# Nanobody side chains against a Micromonospora DUF4265 protein

The starting design is a 123-residue nanobody that sits with its CDR2 loop along a strand of the target, a DUF4265 domain-containing protein from Micromonospora, while its CDR3 loop reaches toward a helix.

Target sequence: MPNLPDGWVQVWFLMPPGSNATSLGMGAERVAPDRVRLPWAPWGAFDAAKHDVFRVERDGDGQWWVKEKIAASGYCAIRVWAPDDDHPEHFQDAVLADFARLNVSGVGMFGLVVLDVPPTADLPSVRRLLRDGEHAGRWTVDDLCITAAWLAAVP

Starting nanobody: QVQLVESGGGLVQAGGSLRLSCTASGRTISDYTVAWFRQAPGKERDRVSAISPGVIQIWYHDSVKGRFTISRDNAKNTVYLQMNSLKPEDTAVYYCAADPSNYTGTTRTTIYWGQGTQVTVSS

The predicted pose of the binder on its target:
């Protein structure tokens, strides 16, 4: 098992049927015997964002599985990627720099960028930047976890 | 500058096991996301598994989950892929890659690739 910090546990997300399915595990901070808080958005799980709190259950093999969300942090989780990966580091750097100007942080992972969009961000501007890039063919956007405030924030 | 060297490939019977190693030199990669990729003849390169710094996030392609395990040993500057219950369709050249553009805050990165190690699974 991974060497996690004290008070952290490895948890697993069940991916939806019919996806280009991946199994996704991550470390998360235990905040109650059956609850964890995510340190950031998972790379590909839906309905999970930075600092969300989830109930977890241990299976017969001792692995912990993410179940229902107990508390939403207000963060959104947005994944951005491009099909051309000749220079994925250049793409990642450019995306991260663009969103940093909007106080949105993220992480690149081999041509994928997952953005942790705080509830205090200028959501219309974030949405506009994402839309403009998608319209220009610069990237594809996946709304991994979005909030009512996000949906109301017309670009 | 980072150099990655894969080892541990070879010929194995279906149902068998292999452990691949990816050892870095030049810099420590403890702060890098590391992934294993594979490429079979005539096919596009597929992502097999990935592991973040501090082993906080681990990802597996669905075709290998439950059979393959990624891990890292930062003291040895090495990432492993333990491959169990191997099938002929796992036959490929396996590559490791290291991406420093994770949560370290760096905005200027280079993805480092190894040269690959052949895995052949016979029926």
């Amino acid at each position: 098992m991974p060497n996690l910090p004290d008070g952290w546990v490895q948890v697993w997300f069940l991916m939806p049927p019919g996806s280009n399915a991946t199994s996704l595990g991550m470390g998360a901070e235990r905040v109650a015997p059956d609850r964890v808080r995510l340190p950031w958005a998972p790379w590909g799980a839906f309905d999970a964002a930075k600092h969300d709190v989830f109930r977890v259950e241990r299976d017969g093999d001792g692995q912990w599985w993410v179940k229902e969300k107990i508390a939403a942090s207000g963060y959104c989780a947005i994944r951005v990627w491009a099909p051309d990966d000749d220079h994925p580091e250049h793409f990642q750097d450019a995306v991260l720099a663009d969103f940093a100007r909007l106080n949105v942080s993220g992480v690149g992972m081999f041509g994928l960028v997952v953005l942790d969009v705080p509830p205090t961000a200028d959501l219309p501007s974030v949405r506009r930047l994402l839309r403009d890039g998608e319209h220009a063919g610069r990237w594809t956007v996946d709304d991994l976890c979005i909030t009512a405030a996000w949906l109301a924030a017309v670009p | 500058q980072v150099q990655l060297v894969e080892s541990g490939g070879g010929l194995v019977q279906a149902g068998g096991s292999l452990r691949l190693s990816c050892t870095a030199s030049g810099r420590t990669i403890s702060d890098y996301t590391v992934a294993w990729f594979r490429q079979a003849p005539g096919k596009e390169r597929d992502r097999v598994s990935a592991i973040s710094p501090g082993v906080i996030q681990i990802w597996y392609h669905d075709s290998v989950k439950g059979r393959f395990t990624i891990s890292r040993d930062n003291a040895k500057n090495t990432v492993y892929l333990q491959m169990n219950s191997l099938k002929p369709e796992d036959t490929a050249v396996y590559y490791c890659a290291a991406d420093p553009s994770n949560y370290t805050g760096t905005t200027r990165t280079t993805i480092y690739w190894g040269q690959g190690t052949q895995v052949t699974v016979s029926s």

Numbering runs sequentially along each chain and follows no antibody scheme. All structures and all shifts in binding described here come from computation, and none has been measured.

Binder residues Ile56, Ile58 and Tyr60 form backbone hydrogen bonds with target Gly27, Gly25 and Ser23. The target's Trp43 lies against CDR1 and CDR2, and its Phe110 is surrounded by binder Thr33, Ala35, Phe37, Ala97, Asp99 and Ile111. Each candidate makes one change to the parent sequence, meaning the best design so far.

## CDR1 beside target Trp43 and Phe110

Ala35Val adds two methyl groups to a binder alanine that rests against target Phe110. The candidate is inferior by the score and is dropped. The calculation cannot place it reliably on the target, so its contacts are unknown, but the space beside the ring may be too tight for valine.

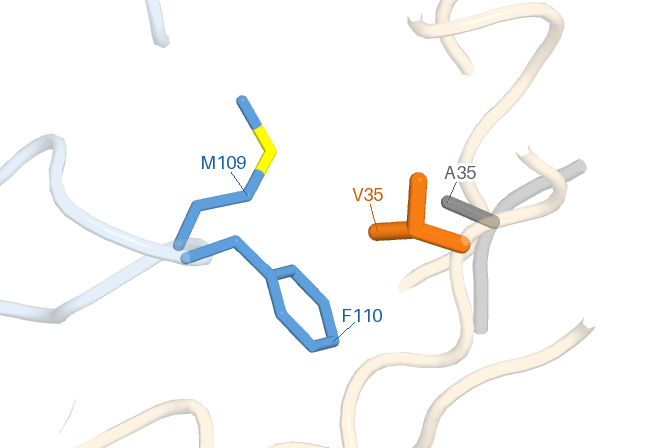
Ala35Val is shown near target Met109 and Phe110, with the old side chain gray, the new one orange and target residues blue. Only one of the repeated predictions is pictured each time, with dashes for its possible hydrogen bonds; the text follows the consensus of the predictions, so the two can differ.

Thr33Pro replaces a binder threonine that touches both Trp43 and Phe110 of the target. The change is predicted to be harmful, and threonine stays. No dependable model of the complex results. Proline removes a backbone NH and restricts the chain, which could distort this part of CDR1.

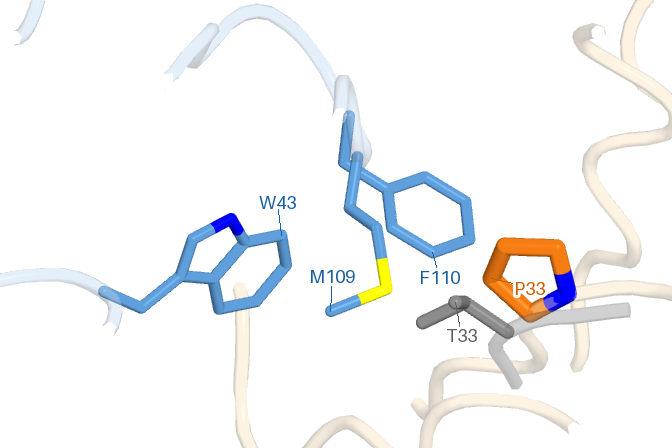
Thr33Pro is shown with target Trp43, Met109 and Phe110.

Thr33Ile trades the hydroxyl of the same threonine for an ethyl group, next to the same aromatic rings. It is predicted to be harmless but no real gain, so the parent sequence stands. Isoleucine still touches Trp43 and Phe110, although contacts elsewhere lapse, including a hydrogen bond from binder Ser101 to target Gln92. Both side chains branch at the beta carbon, suggesting that shape matters more here than the hydroxyl.

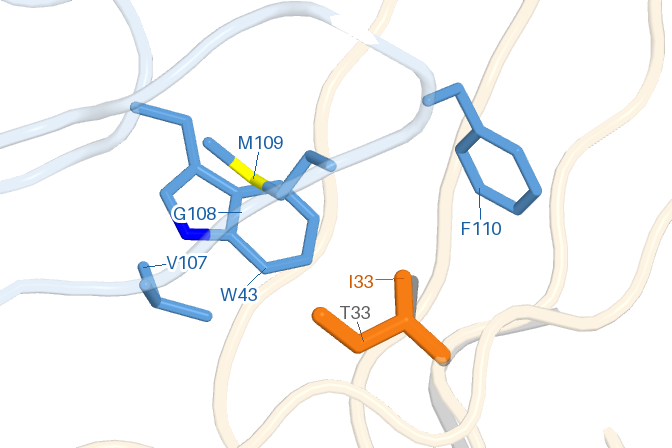
Thr33Ile appears beside target Trp43 and the stretch from Val107 to Phe110.

Val34Met lengthens a binder residue that only grazes target Phe110. The predicted effect is neutral, and valine is retained. Methionine is just as marginal to the interface, probably because this position points into the nanobody's own core.

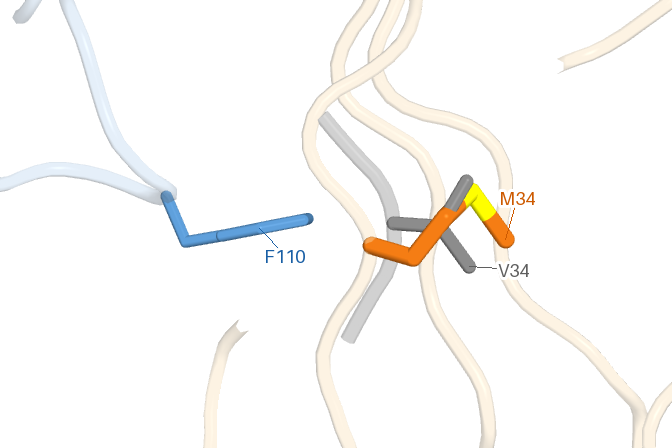
Val34Met is drawn with target Phe110.

## CDR2 along the target strand

Gly54Ala adds a methyl group where the binder has only glancing contact with target Asn3. The candidate is about level with the parent sequence by the score and is not carried forward. Alanine likewise just brushes Asn3, so the methyl seems to find little to interact with.

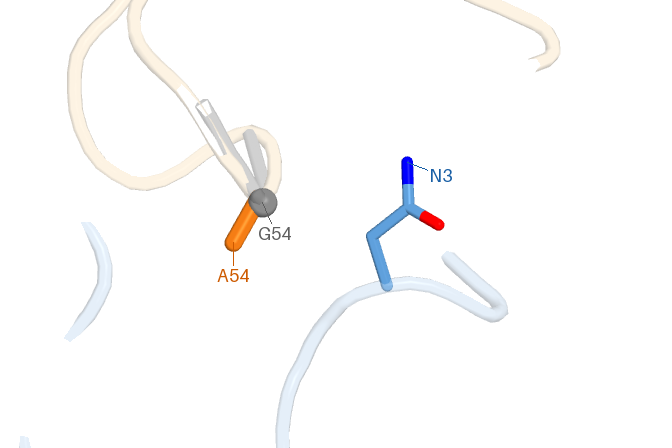
Gly54Ala is shown next to target Asn3.

Gln57Ser shortens a binder glutamine that lies against target Met26, Pro42 and Trp43 and hydrogen bonds to the Trp43 backbone. The calculation disfavors it, and glutamine remains. The variant's placement is uncertain. Serine is also polar, but it is probably too short to reach that backbone or fill the space glutamine occupies.

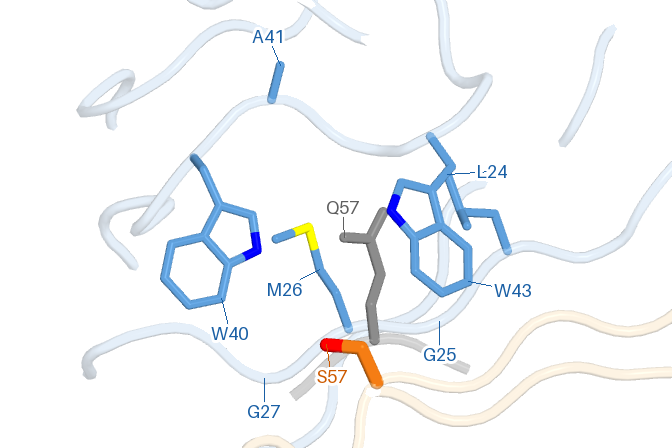
Gln57Ser, with the variant laid onto the parent's pose, is shown among target residues including Met26, Ala41 and Trp43.

## CDR1 at position 33

Thr33Glu puts a longer, negatively charged side chain in place of the binder threonine that meets target Trp43 and Phe110. The predicted effect is negative, and the change is discarded. With no trustworthy structure to inspect, a plausible reading is that glutamate lacks the compact branched shape and pays to shed water beside the rings.

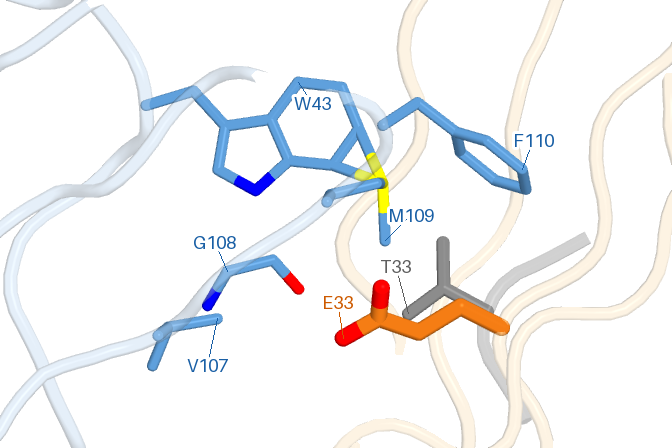
Thr33Glu is drawn with target Trp43 and residues Val107 through Phe110.

## CDR3 from target Trp40 to the helix

Ser101Trp exchanges a small binder residue, hydrogen bonded to target Gln92, for a large aromatic one. This candidate is superior by the score and becomes the parent sequence. Tryptophan gives up the hydrogen bond and settles against target Trp40 and Val107, while binder Tyr103 gains a hydrogen bond to target Lys50 and contact with Ser105. Binder Ile58 and Trp59 lose some contacts, and binder Glu44 comes near the like-charged target Asp84. The newly covered nonpolar surface and the closer engagement of Tyr103 likely outweigh these costs.

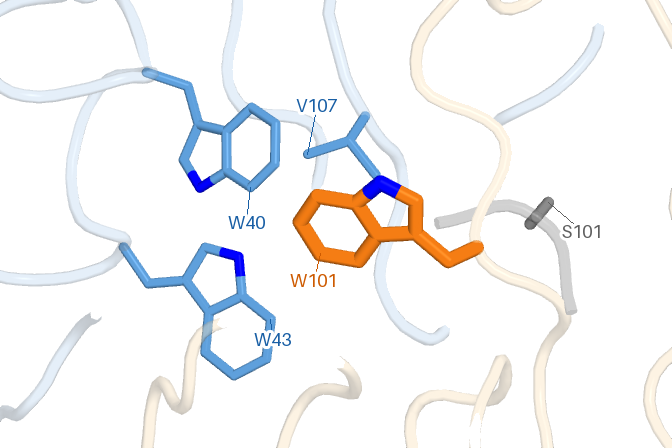
Ser101Trp, with the old binder laid onto the new pose, is shown with target Trp40, Trp43 and Val107.

Tyr103Phe removes the hydroxyl from a binder tyrosine that now contacts target Trp40, Ser105, Gly106 and Asp116 and hydrogen bonds to Lys50 and Asp116. It is strongly disfavored by the calculation, so tyrosine is kept. No reliable binding arrangement emerges. Since the ring is preserved, the likely loss is the hydroxyl's ability to accept a hydrogen bond from lysine and donate one to aspartate.

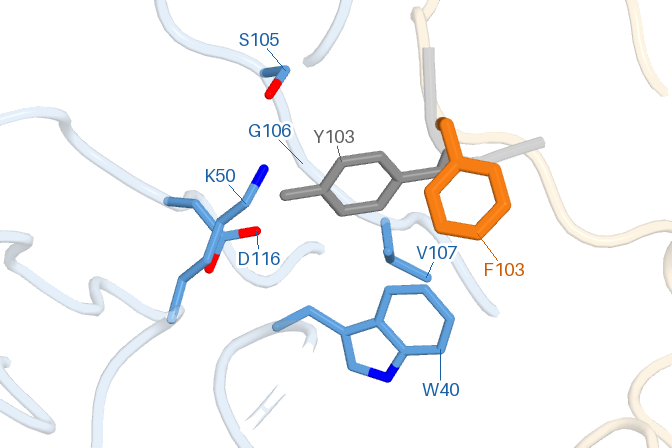
Tyr103Phe appears among target residues including Trp40, Lys50, Ser105 and Asp116.

Ile111Leu moves the branch point of a binder side chain that leans on target Phe110 and on Pro88 and Glu89 in the helix. The candidate is far inferior by the score and is set aside. Its position on the target is unresolved. Size and hydrophobicity hardly differ, which points to a need for isoleucine's particular shape or its preference for an extended backbone.

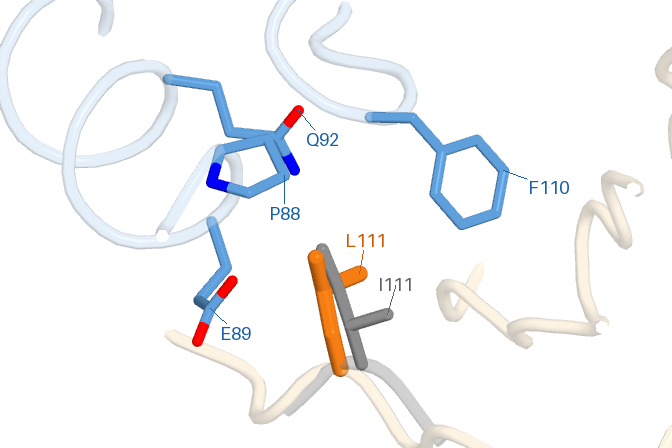
Ile111Leu is shown with target Pro88, Glu89, Gln92 and Phe110.

## The pocket around target Phe110

Ala97Val enlarges a binder alanine at the base of CDR3, in direct contact with target Phe110. The change is predicted to be very harmful and is not kept. The complex can no longer be modelled with confidence. As at position 35, valine may take up room that the target's ring needs.

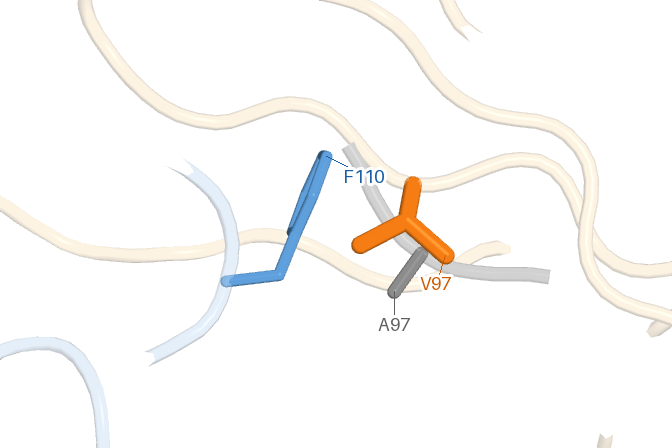
Ala97Val is drawn beside target Phe110.

Ala98Val makes the same substitution at the neighboring binder alanine, which scarcely reaches Phe110. The predicted effect is strongly negative, leaving the parent sequence as it is. There is no convincing placement, and the slight original contact does not explain the result. Crowding within the nanobody itself is one possibility.

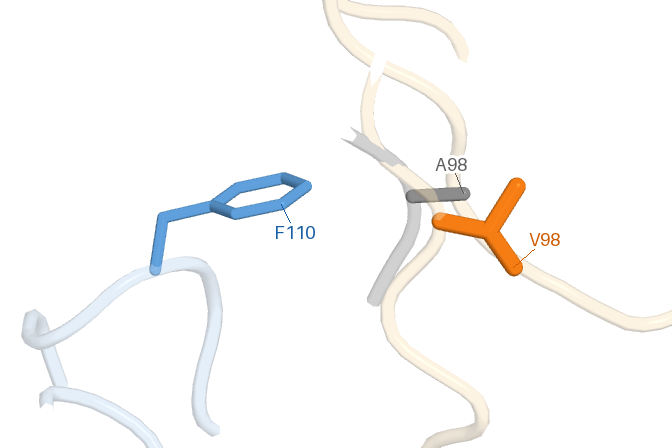
Ala98Val is shown with target Phe110.

Thr33Ser keeps the hydroxyl but removes the methyl of the binder threonine adjoining target Trp43 and Phe110. The calculation heavily disfavors it, and threonine again stays. Although the variant's contacts cannot be read reliably, the series suggests a need for beta branching: isoleucine is tolerated, whereas proline, glutamate and serine are not. Serine is tested in a different parent sequence, so the sizes of the penalties are not directly comparable.

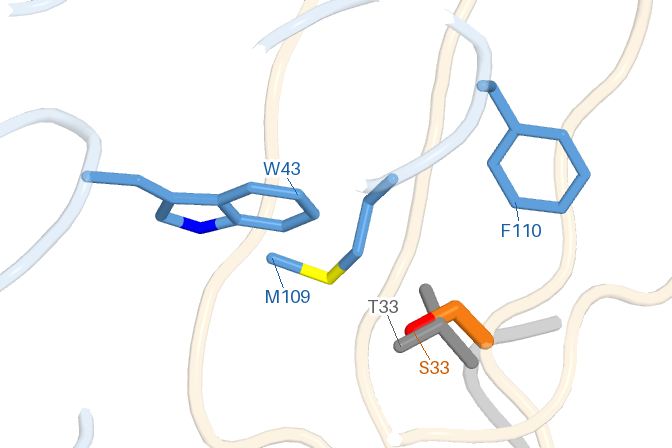
Thr33Ser appears with target Trp43, Met109 and Phe110.

Asp99Asn neutralizes a binder aspartate that touches target Phe110 and hydrogen bonds to its backbone and to Gln92. The change is predicted to be helpful and joins Trp101 in the parent sequence. Asparagine keeps those interactions, adds a hydrogen bond to the backbone of target Gly108 and contacts Met109. Its amide can donate to a backbone carbonyl, as a carboxylate cannot, and is probably easier to bury. Elsewhere, binder Tyr60 and Thr109 gain contact with target Trp12 and Glu89 respectively, binder Thr33 loses touch with Phe110, and binder Glu44 is no longer close to target Asp84.

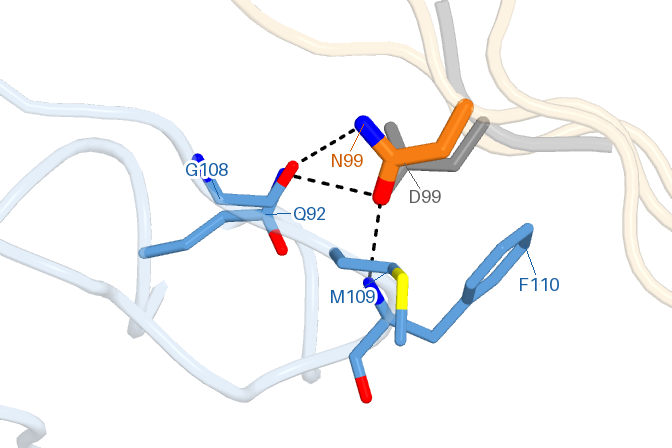
Asp99Asn is shown with target Gln92, Gly108, Met109 and Phe110.

Asn99Ile substitutes a hydrocarbon side chain for that new amide, which bonds to target Gln92 and the backbone of Gly108 and Phe110. By the score this candidate is greatly inferior, and asparagine is retained. It has no well-defined position on the target. Isoleucine's side chain cannot make the hydrogen bonds that aspartate and asparagine offer, and would presumably leave polar target groups without partners.

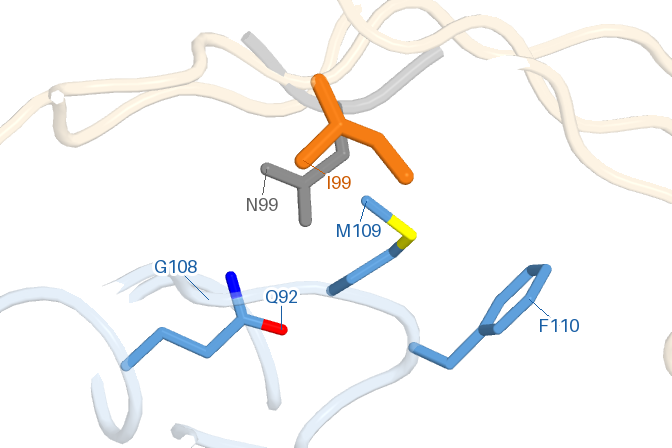
Asn99Ile is drawn with target Gln92 and residues Gly108 through Phe110.

## CDR2 near the target's N-terminus

Ile56Gly removes a binder side chain that touches target Pro2, at a position whose backbone pairs with target Gly27. The calculation favors the change, and it is carried forward. Glycine loses the Pro2 contact but preserves the backbone hydrogen bond, while binder Val55 gains contact with target Leu4 and binder Ile58 with target Trp12. Less bulk or more backbone freedom may let these neighbors settle closer.

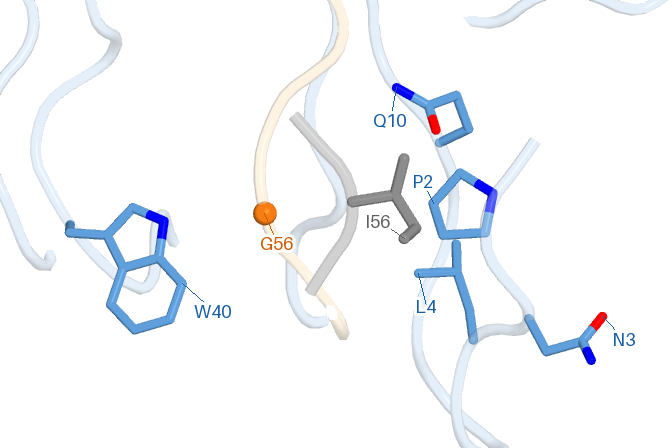
Ile56Gly is shown with target Pro2, Asn3, Leu4, Gln10 and Trp40.

## The interface as a whole

The best design combines Ser101Trp, Asp99Asn and Ile56Gly. It is far superior to the starting design by the score, and its interface is predicted with confidence.

Final nanobody: QVQLVESGGGLVQAGGSLRLSCTASGRTISDYTVAWFRQAPGKERDRVSAISPGVGQIWYHDSVKGRFTISRDNAKNTVYLQMNSLKPEDTAVYYCAANPWNYTGTTRTTIYWGQGTQVTVSS

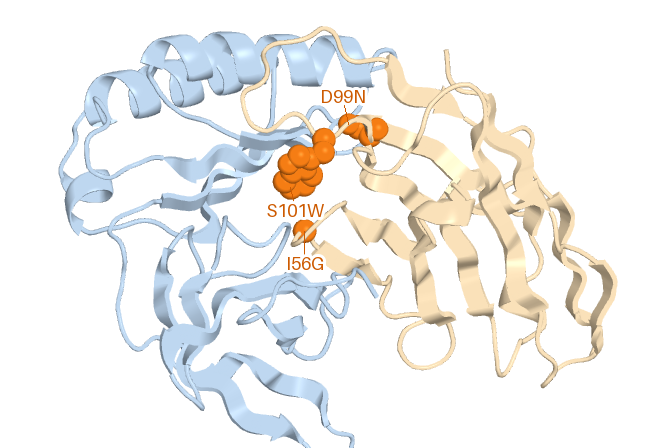
The whole final complex is shown with the target pale blue, the binder pale orange and the side chains that differ from the start as orange spheres.

The predictions favor a binder that encloses target Phe110 and pairs its backbone with the target from Ser23 to Gly27. Around Phe110, they prefer small alanines at binder positions 35 and 97, isoleucine at 111, and a beta-branched residue nearby at 33. Along the strand, they favor glycine at 56 and the long polar reach of Gln57. In CDR3, they favor a neutral amide at 99 to bond with the target backbone, tryptophan at 101 to cover target Trp40 and Val107, and tyrosine at 103 to engage target Lys50 and Asp116.

The changes tried at binder positions 34 and 54 make little predicted difference. The calculations argue against added bulk at 35, 97 or 98, against proline, glutamate or serine at 33, and against a short side chain at 57 or a nonpolar one at 99. Even the conservative swaps to phenylalanine at 103 and leucine at 111 are expected to weaken binding greatly.